The target was a glutamate synthase central-N domain-containing protein from Rhabditida nematodes, and the sequence used may be a single domain of it. The site was mostly helical, with a little strand and loop.

Target sequence: MMLSYLQVLKRTTYKGWRTKVIDIVYPTQHDSKGLVPALDRICSEACAAALDGYQVIVLSDRRVCRQLVAISPLLALGAVHQCLLKQQLRMKVAFSMIIYG

Starting nanobody (VHH): QVQLQESGGGLVQAGGSLRLSCAASGIAVSNNPMAWYRQTPGKQRERIAIIYRFGETDYVDSVKGRFTISRDDAKNTMYLQMNSLIPEDTAVYYCNLLRIGEDYVAQFWGRGTQVTVSS

Predicted structure:
């Protein structure tokens, strides 16, 4: 299970592959109440991407700023992985991470 | 039985506006992610706007600032307000609903509505 997360080590464009970037951030003003909706959004986004024929999902905290706080990368990856497994979509996509901290 | 019915398409001059509607039956718009896709001949259908269960929205760069997705729970309808239209927006627009169950996922599609933007 965890090994699938670690196989995607860099952002690359393979010939003919489609990549979907999912931002793992949510508004800072939502504080503790923003996490569940954000996890729901990124899981929905991942399911939609798998169904739309994307082969690579990139979880990115690149947009972190004063107004946007990041979900823990491990939590986001675990949540998306489990969601795709439950929906029988996990085998359709590979993961990559872009984490700036 | 889930059904999605688009309306509001048509011919409009560049710079003009249109509002697309997607009326849903058999499922609530407020409980599910919903999206607008568009397709031009010979190209893949692309998602241009999405509204998630808790109300967050997202857009592709080419429509940001010009298009607004929304929904009205009382009418069980999703909308796409399209402003500052350009000829490149000409396409068939499709309503989509994504139902994520415990152990399944289902997509529902409308039949599409043509939008034509003349210069």
């Amino acid at each position: 299970m965890m090994l699938s997360y670690l196989q995607v080590l860099k952002r690359t464009t393979y010939k003919g592959w489609r990549t979907k970037v999912i931002d793992i951030v949510y508004p800072t003003q939502h504080d503790s109440k923003g996490l569940v909706p954000a996890l729901d959004r990124i899981c929905s986004e991942a399911c939609a991407a798998a169904l739309d024929g994307y082969q690579v999902i990139v979880l990115s905290d690149r947009r972190v700023c004063r107004q946007l706080v990041a979900i823990s990368p491990l939590l986001a990856l675990g949540a998306v992985h489990q969601c795709l497994l439950k929906q029988q979509l996990r085998m359709k996509v590979a993961f990559s991470m872009i984490i700036y901290g | 039985q889930v059904q999605l019915q688009e309306s509001g398409g048509g011919l409009v001059q560049a710079g003009g506006s249109l509002r697309l509607s997607c009326a849903a039956s058999g499922i609530a718009v407020s409980n599910n992610p919903m999206a607008w896709y568009r397709q031009t001949p010979g190209k893949q259908r692309e998602r241009i706007a999405i509204i998630y269960r808790f109300g967050e929205t997202d857009y592709v760069d080419s429509v940001k600032g010009r298009f607004t997705i929304s929904r009205d729970d009382a009418k069980n309808t999703m909308y796409l307000q399209m402003n500052s239209l350009i000829p490149e927006d000409t396409a068939v627009y499709y309503c989509n609903l994504l139902r994520i169950g415990e152990d399944y996922v289902a997509q529902f599609w409308g039949r599409g509505t043509q939008v034509t933007v003349s210069s």

Numbering runs sequentially along each chain rather than following an antibody scheme. All structures and outcomes below are computed predictions, and none was measured in a lab.

At the start, the binder's CDR2 met the target's helical P37, D40, R41, S44 and E45. CDR3 lay against target S44, C47, A48, L51 and Q87, while framework Y37 hydrogen-bonded to target D52. A script chose the changes, and each variant was built on and compared with the current lead, initially this starting design.

## Variant 1: R53N and D58Y

Together, R53N and D58Y in CDR2 were strongly disfavored by the calculation. Binder R53 had formed a salt bridge with target D40, which neutral asparagine cannot do, while D58 had sat near the like-charged target E45. The variant could not be placed reliably, so its contacts were unknown and neither change could be singled out.

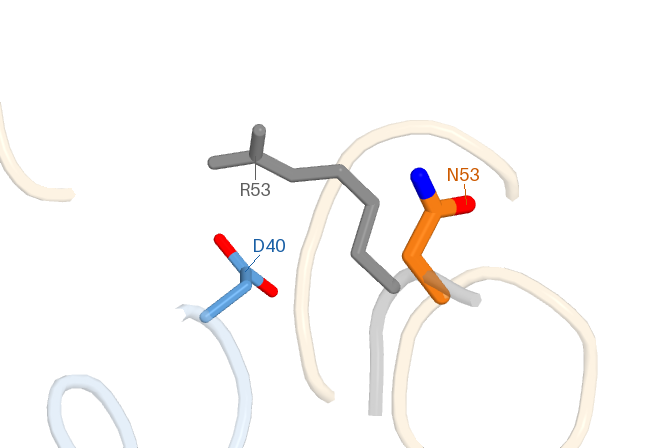
R53N near target D40, with the variant laid onto the earlier pose and the old side chain in gray, the new one in orange and target residues in blue. These views use one predicted model apiece and draw its polar contacts as dashes; the text follows the consensus of the predictions, so the two can differ.

## Variant 2: F54Y and A106T

The combination of F54Y and A106T was predicted to stabilize the complex, and it became the current lead. In CDR2, tyrosine packed against target P37 and D40 as phenylalanine had, keeping the ring and adding a hydroxyl. CDR3 position 106 had no lasting target contact before or after. The contacts did not explain the gain or show which change supplied it.

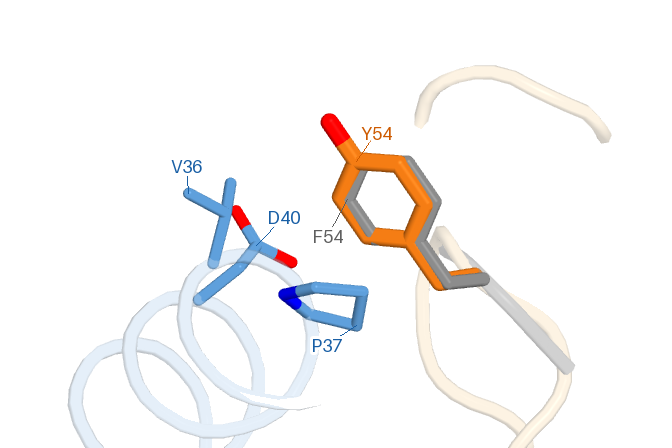
F54Y beside target V36, P37 and D40.

## Variant 3: N31K and E102Y

With N31K and E102Y, predicted affinity was essentially unchanged, so the lead stayed. CDR1 position 31 had no steady contact either way, and CDR3 position 102 only grazed target K86 and Q87. Packing on target C47 passed from binder V105 to I100. Both changed positions seemed too peripheral for their charges to matter much.

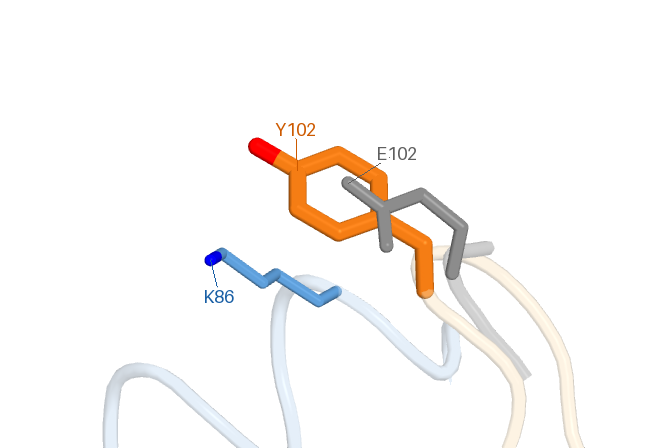
E102Y near target K86.

## Variant 4: D103E

D103E made no real difference to the calculated stability and was not kept. Both acids merely brushed target K86, Q87 and Q88 from CDR3, so the extra methylene found no firmer contact.

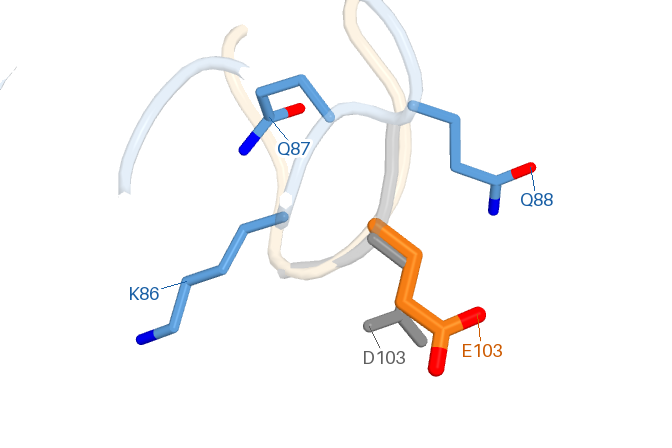
D103E near target K86, Q87 and Q88.

## Variant 5: P33L and Y52H

Predicted affinity decreased when P33L was paired with Y52H. Binder Y52 had spanned target R41, S44 and E45. The smaller histidine kept R41 and E45 and hydrogen-bonded to the latter, but lost S44, which L33 in CDR1 now packed against. Binder L98 also reached target L51, and I100 replaced V105 on target C47. These new contacts apparently did not make up for losing the broad tyrosine ring, the rigid proline, or both.

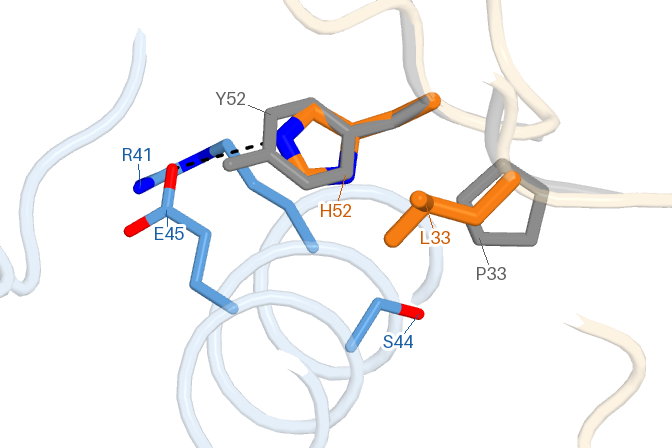
Y52H and P33L with target R41, S44 and E45.

## Variant 6: Y54L

Y54L was predicted to destabilize the complex severely. The tyrosine had rested on target P37 and D40, whereas the leucine variant had no dependable binding pose. Aromatic rings often stack well on proline, and a branched aliphatic chain may have been a poor substitute.

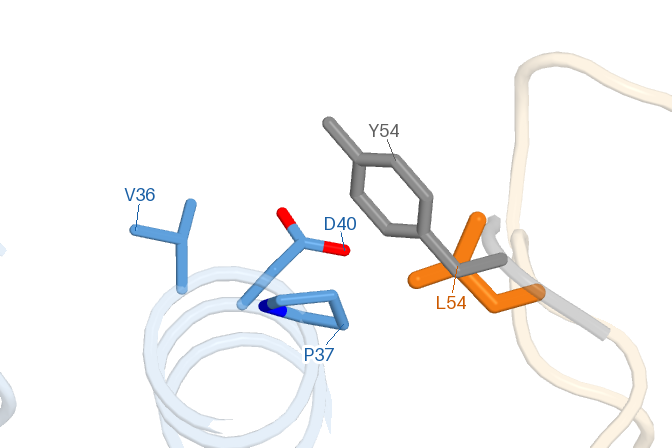
Y54L beside target V36, P37 and D40.

## Variant 7: Y54I

The calculation heavily disfavored Y54I. Again, no trustworthy arrangement emerged to compare with tyrosine's packing on target P37 and D40. Isoleucine is hydrophobic but has no flat face, which suggested that hydrophobicity alone was insufficient here.

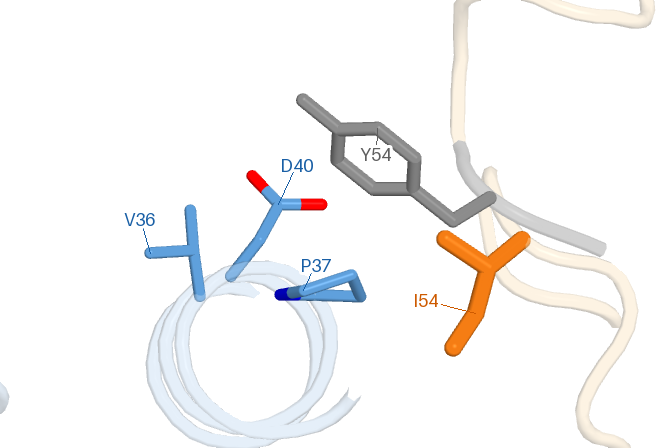
Y54I beside target V36, P37 and D40.

## Variant 8: P33L and Y54H

Combining P33L with Y54H sharply decreased predicted affinity. In the lead, binder P33 had only skimmed target S44, while Y54 covered P37 and D40. The variant's placement was too uncertain to read contacts from. The smaller, more polar ring could have been responsible, as could the loss of proline's backbone constraint.

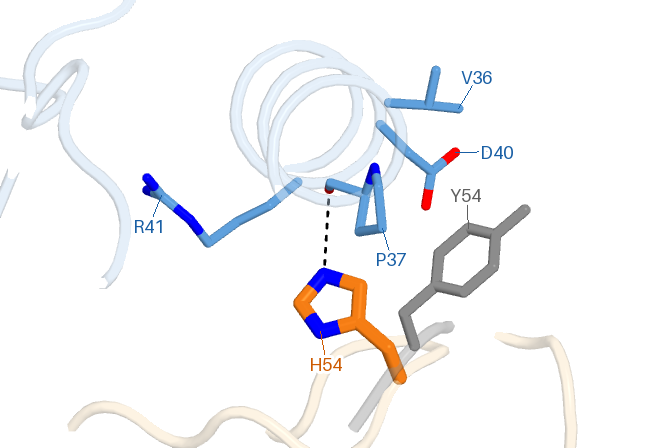
Y54H with target V36, P37, D40 and R41.

## Variant 9: G101S

G101S left the predicted stability about where it was and was not carried forward. This CDR3 position hydrogen-bonded to target Q87 through the backbone, an interaction that survived the addition of a small side chain. Binder V105 lost its packing on target C47 at no evident cost.

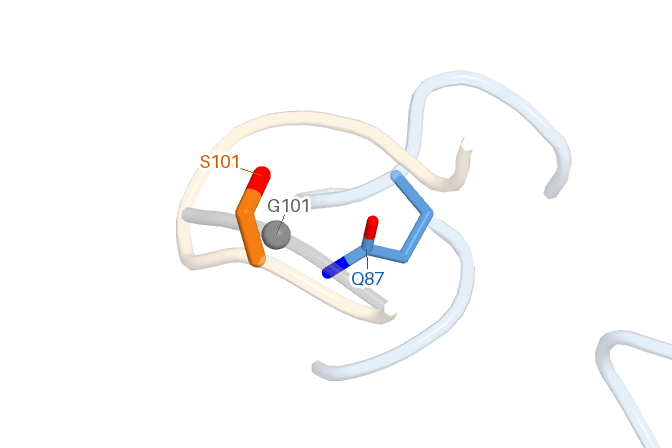
G101S beside target Q87.

## Variant 10: Y54M

For Y54M, predicted affinity fell steeply. Methionine still packed on target P37 but no longer on D40, and neighboring binder R53 lost its packing on D40 too. A slim, flexible chain seemed unable to cover both target residues or support its neighbor as the ring had.

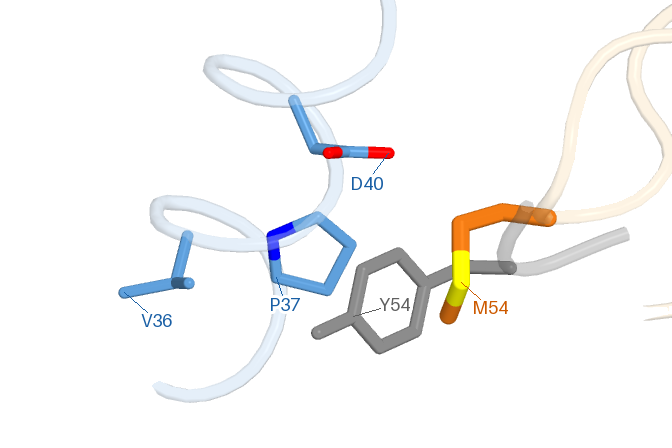
Y54M beside target V36, P37 and D40.

## Variant 11: D58Q

D58Q increased predicted affinity and was adopted into the current lead. Binder D58 had put a negative charge close to target E45, whereas glutamine formed a hydrogen bond with it. Replacing a likely repulsion with a longer, neutral donor plausibly explained the gain, which came even though binder V105 lost packing on target C47 and Q87.

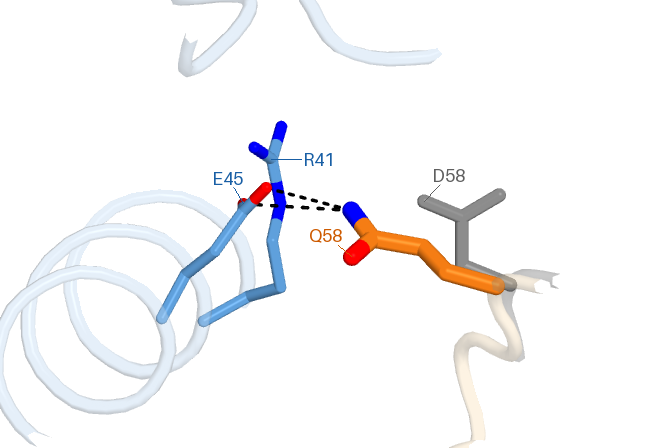
D58Q with target R41 and E45.

## Variant 12: P33A and E102D

The pair P33A and E102D was neither favored nor disfavored by the calculation, and the lead was retained. Alanine gave up proline's faint contact with target S44, while aspartate, like glutamate, only grazed target K86 and Q87. Binder V105 regained packing on Q87. Proline therefore did not appear essential at position 33, at least with a small replacement.

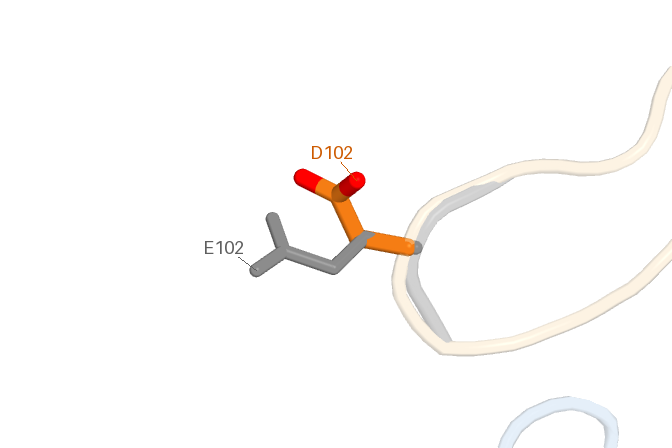
E102D, with no target residue close enough to be drawn.

## Variant 13: Y54H

On its own, Y54H was predicted to destabilize the complex. Histidine kept the packing on target P37 and D40, but binder R53 lost its own on D40, and V105 settling onto target C47 and Q87 did not compensate. The penalty was milder than those of leucine, isoleucine or methionine on the earlier lead, suggesting that a small ring did part of tyrosine's job.

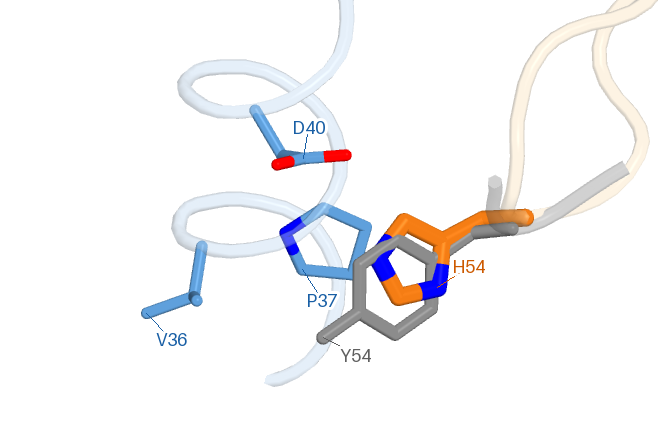
Y54H beside target V36, P37 and D40.

## Variant 14: E56N and G101S

A large decrease in predicted affinity followed E56N with G101S. Binder E56 in CDR2 had packed on target R41 and formed a salt bridge with it, but asparagine instead hydrogen-bonded to the backbone of target P37. S101 kept the backbone bond to target Q87.

The wider interface shifted too. Binder Y54, Q58 and L98 gained packing on target V36, R41 and S44 respectively, while framework Y37 lost its hold on target D52 and framework R47 lost a salt bridge to that same residue. Since G101S alone had been neutral earlier, E56N was the likelier cause.

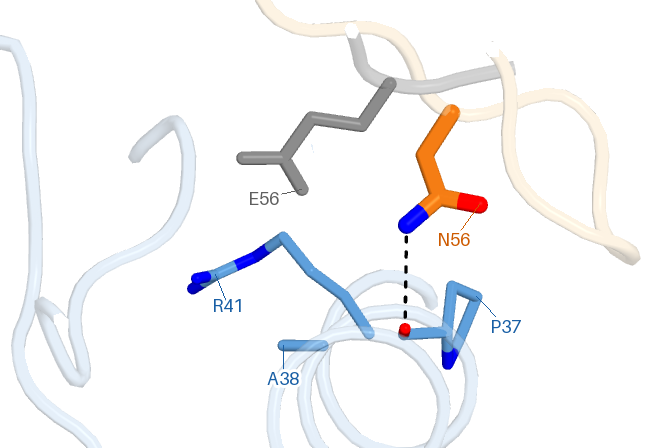
E56N with target P37, A38 and R41.

## Variant 15: Y54H and E56P

Y54H together with E56P was predicted to destabilize the complex greatly. Histidine again packed on target P37 and D40, with binder R53 losing its packing on D40. Proline still touched target R41 but could not form the salt bridge. The result was poorer than with Y54H alone, pointing again to the acid at position 56, although proline may also have strained the backbone.

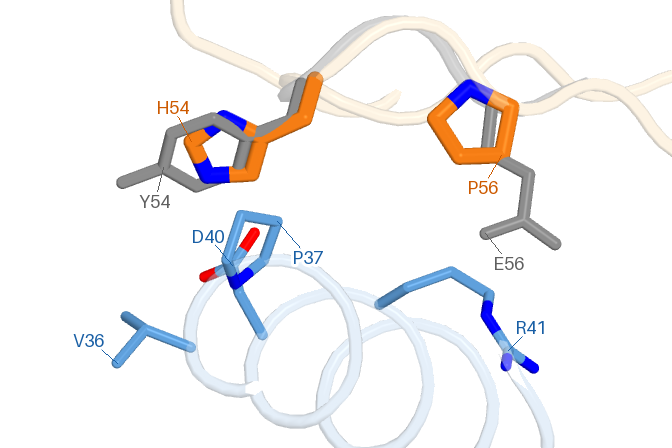
Y54H and E56P with target V36, P37, D40 and R41.

## Variant 16: R53Y and Y54F

R53Y plus Y54F was strongly disfavored, and the calculation gave no convincing pose. In the lead, both binder residues had packed on target D40, with Y54 also on P37. Phenylalanine had supported a bound pose in the starting design, so suspicion fell mainly on losing the positive arginine beside an acid, though this variant did not isolate it.

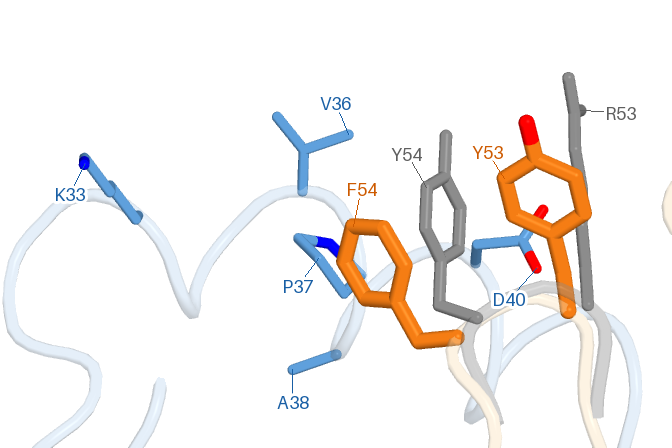
Y54F and R53Y, laid onto the earlier pose, with target P37, D40 and their neighbors.

## Variant 17: Y104Q and V105I

Making Y104Q and V105I in CDR3 increased predicted affinity, and both changes entered the current lead. Each position kept its backbone hydrogen bond to target Q87. Binder V105 had packed on target L51 and L89, and isoleucine extended that to C47 and Q87. An extra methyl group filling this largely nonpolar patch was a reasonable explanation, but a contribution from Y104Q could not be excluded.

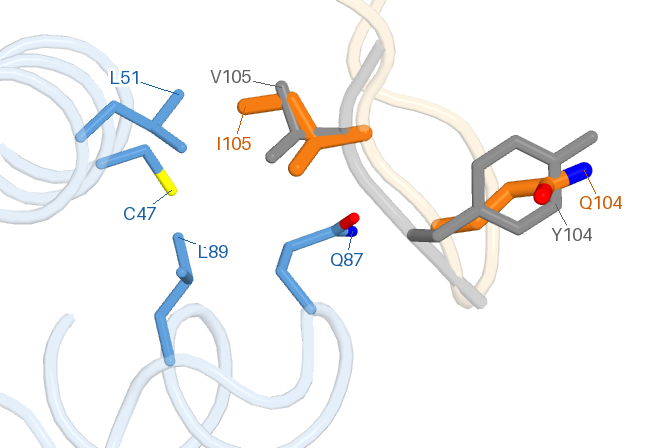
V105I and Y104Q with target C47, L51, Q87 and L89.

## Variant 18: R53D

With R53D, predicted affinity dropped drastically. Arginine had packed against target D40, and the aspartate variant could not be positioned with any confidence. Putting a short acid beside another acid probably caused repulsion as well as lost packing. This single change supported the suspicion raised by the asparagine and tyrosine variants that the arginine mattered.

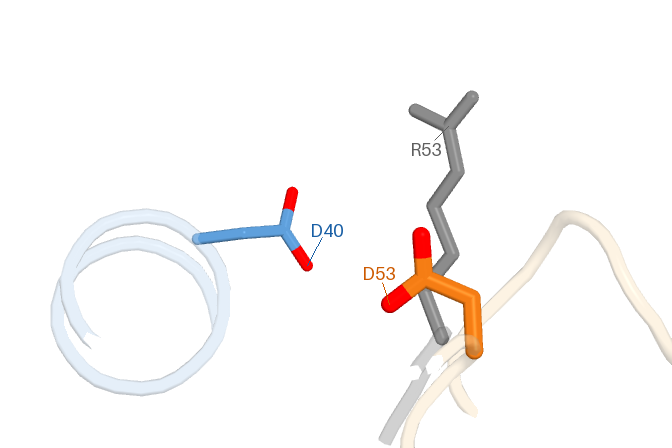
R53D near target D40, with the variant laid onto the earlier pose.

## Variant 19: L98F and D103N

The calculation disfavored L98F with D103N, both in CDR3. Phenylalanine packed on target A48 as leucine had, and N103 gained a backbone hydrogen bond to target Q88, which aspartate had only brushed. The contacts did not account for the loss. The ring may have crowded the helix, or removing a negative charge near target K86 may have been costly.

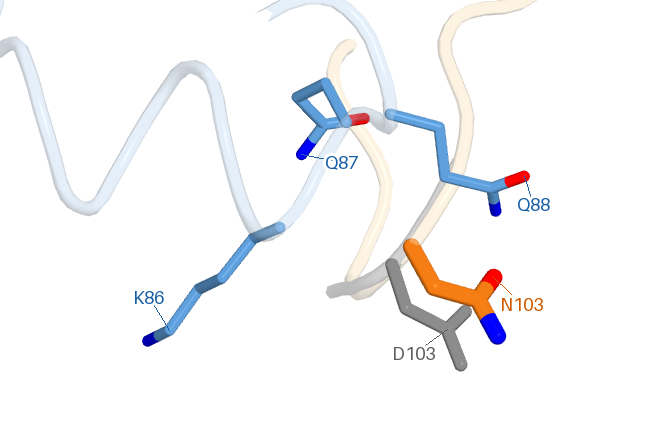
D103N with target K86, Q87 and Q88.

## What the predictions favored

The best design overall was variant 17, carrying F54Y, D58Q, Y104Q, V105I and A106T. It had a confidently modelled interface and was predicted to bind far better than the starting nanobody.

Final sequence: QVQLQESGGGLVQAGGSLRLSCAASGIAVSNNPMAWYRQTPGKQRERIAIIYRYGETQYVDSVKGRFTISRDDAKNTMYLQMNSLIPEDTAVYYCNLLRIGEDQITQFWGRGTQVTVSS

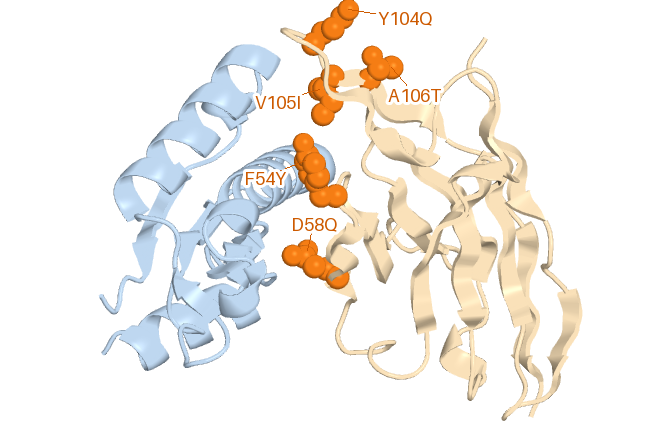
The whole final complex, with the target in pale blue, the binder in pale orange and side chains that differ from the start as orange spheres.

In CDR2, the predictions favored arginine at 53 beside target D40, a large aromatic ring at 54 over target P37 and D40, an acid at 56 for target R41, and neutral glutamine at 58 for target E45. Binder Y52 lay across target R41, S44 and E45.

In CDR3, the preferred design put aliphatic side chains on the target, with L98 on A48, I100 on S44 and Q87, and I105 in the patch formed by C47, L51, Q87 and L89. Binder Q107 also packed on L51, and positions 101, 104 and 105 held Q87 through backbone hydrogen bonds. Framework Y37 and R47 engaged target D52, though neither was varied.

The changes tried at binder positions 31 and 102, along with P33A, G101S and D103E, made little predicted difference. The calculations argued against replacing R53, using an aliphatic chain, methionine or histidine at 54, giving up the salt bridge at 56, and placing an acid next to target D40 or E45.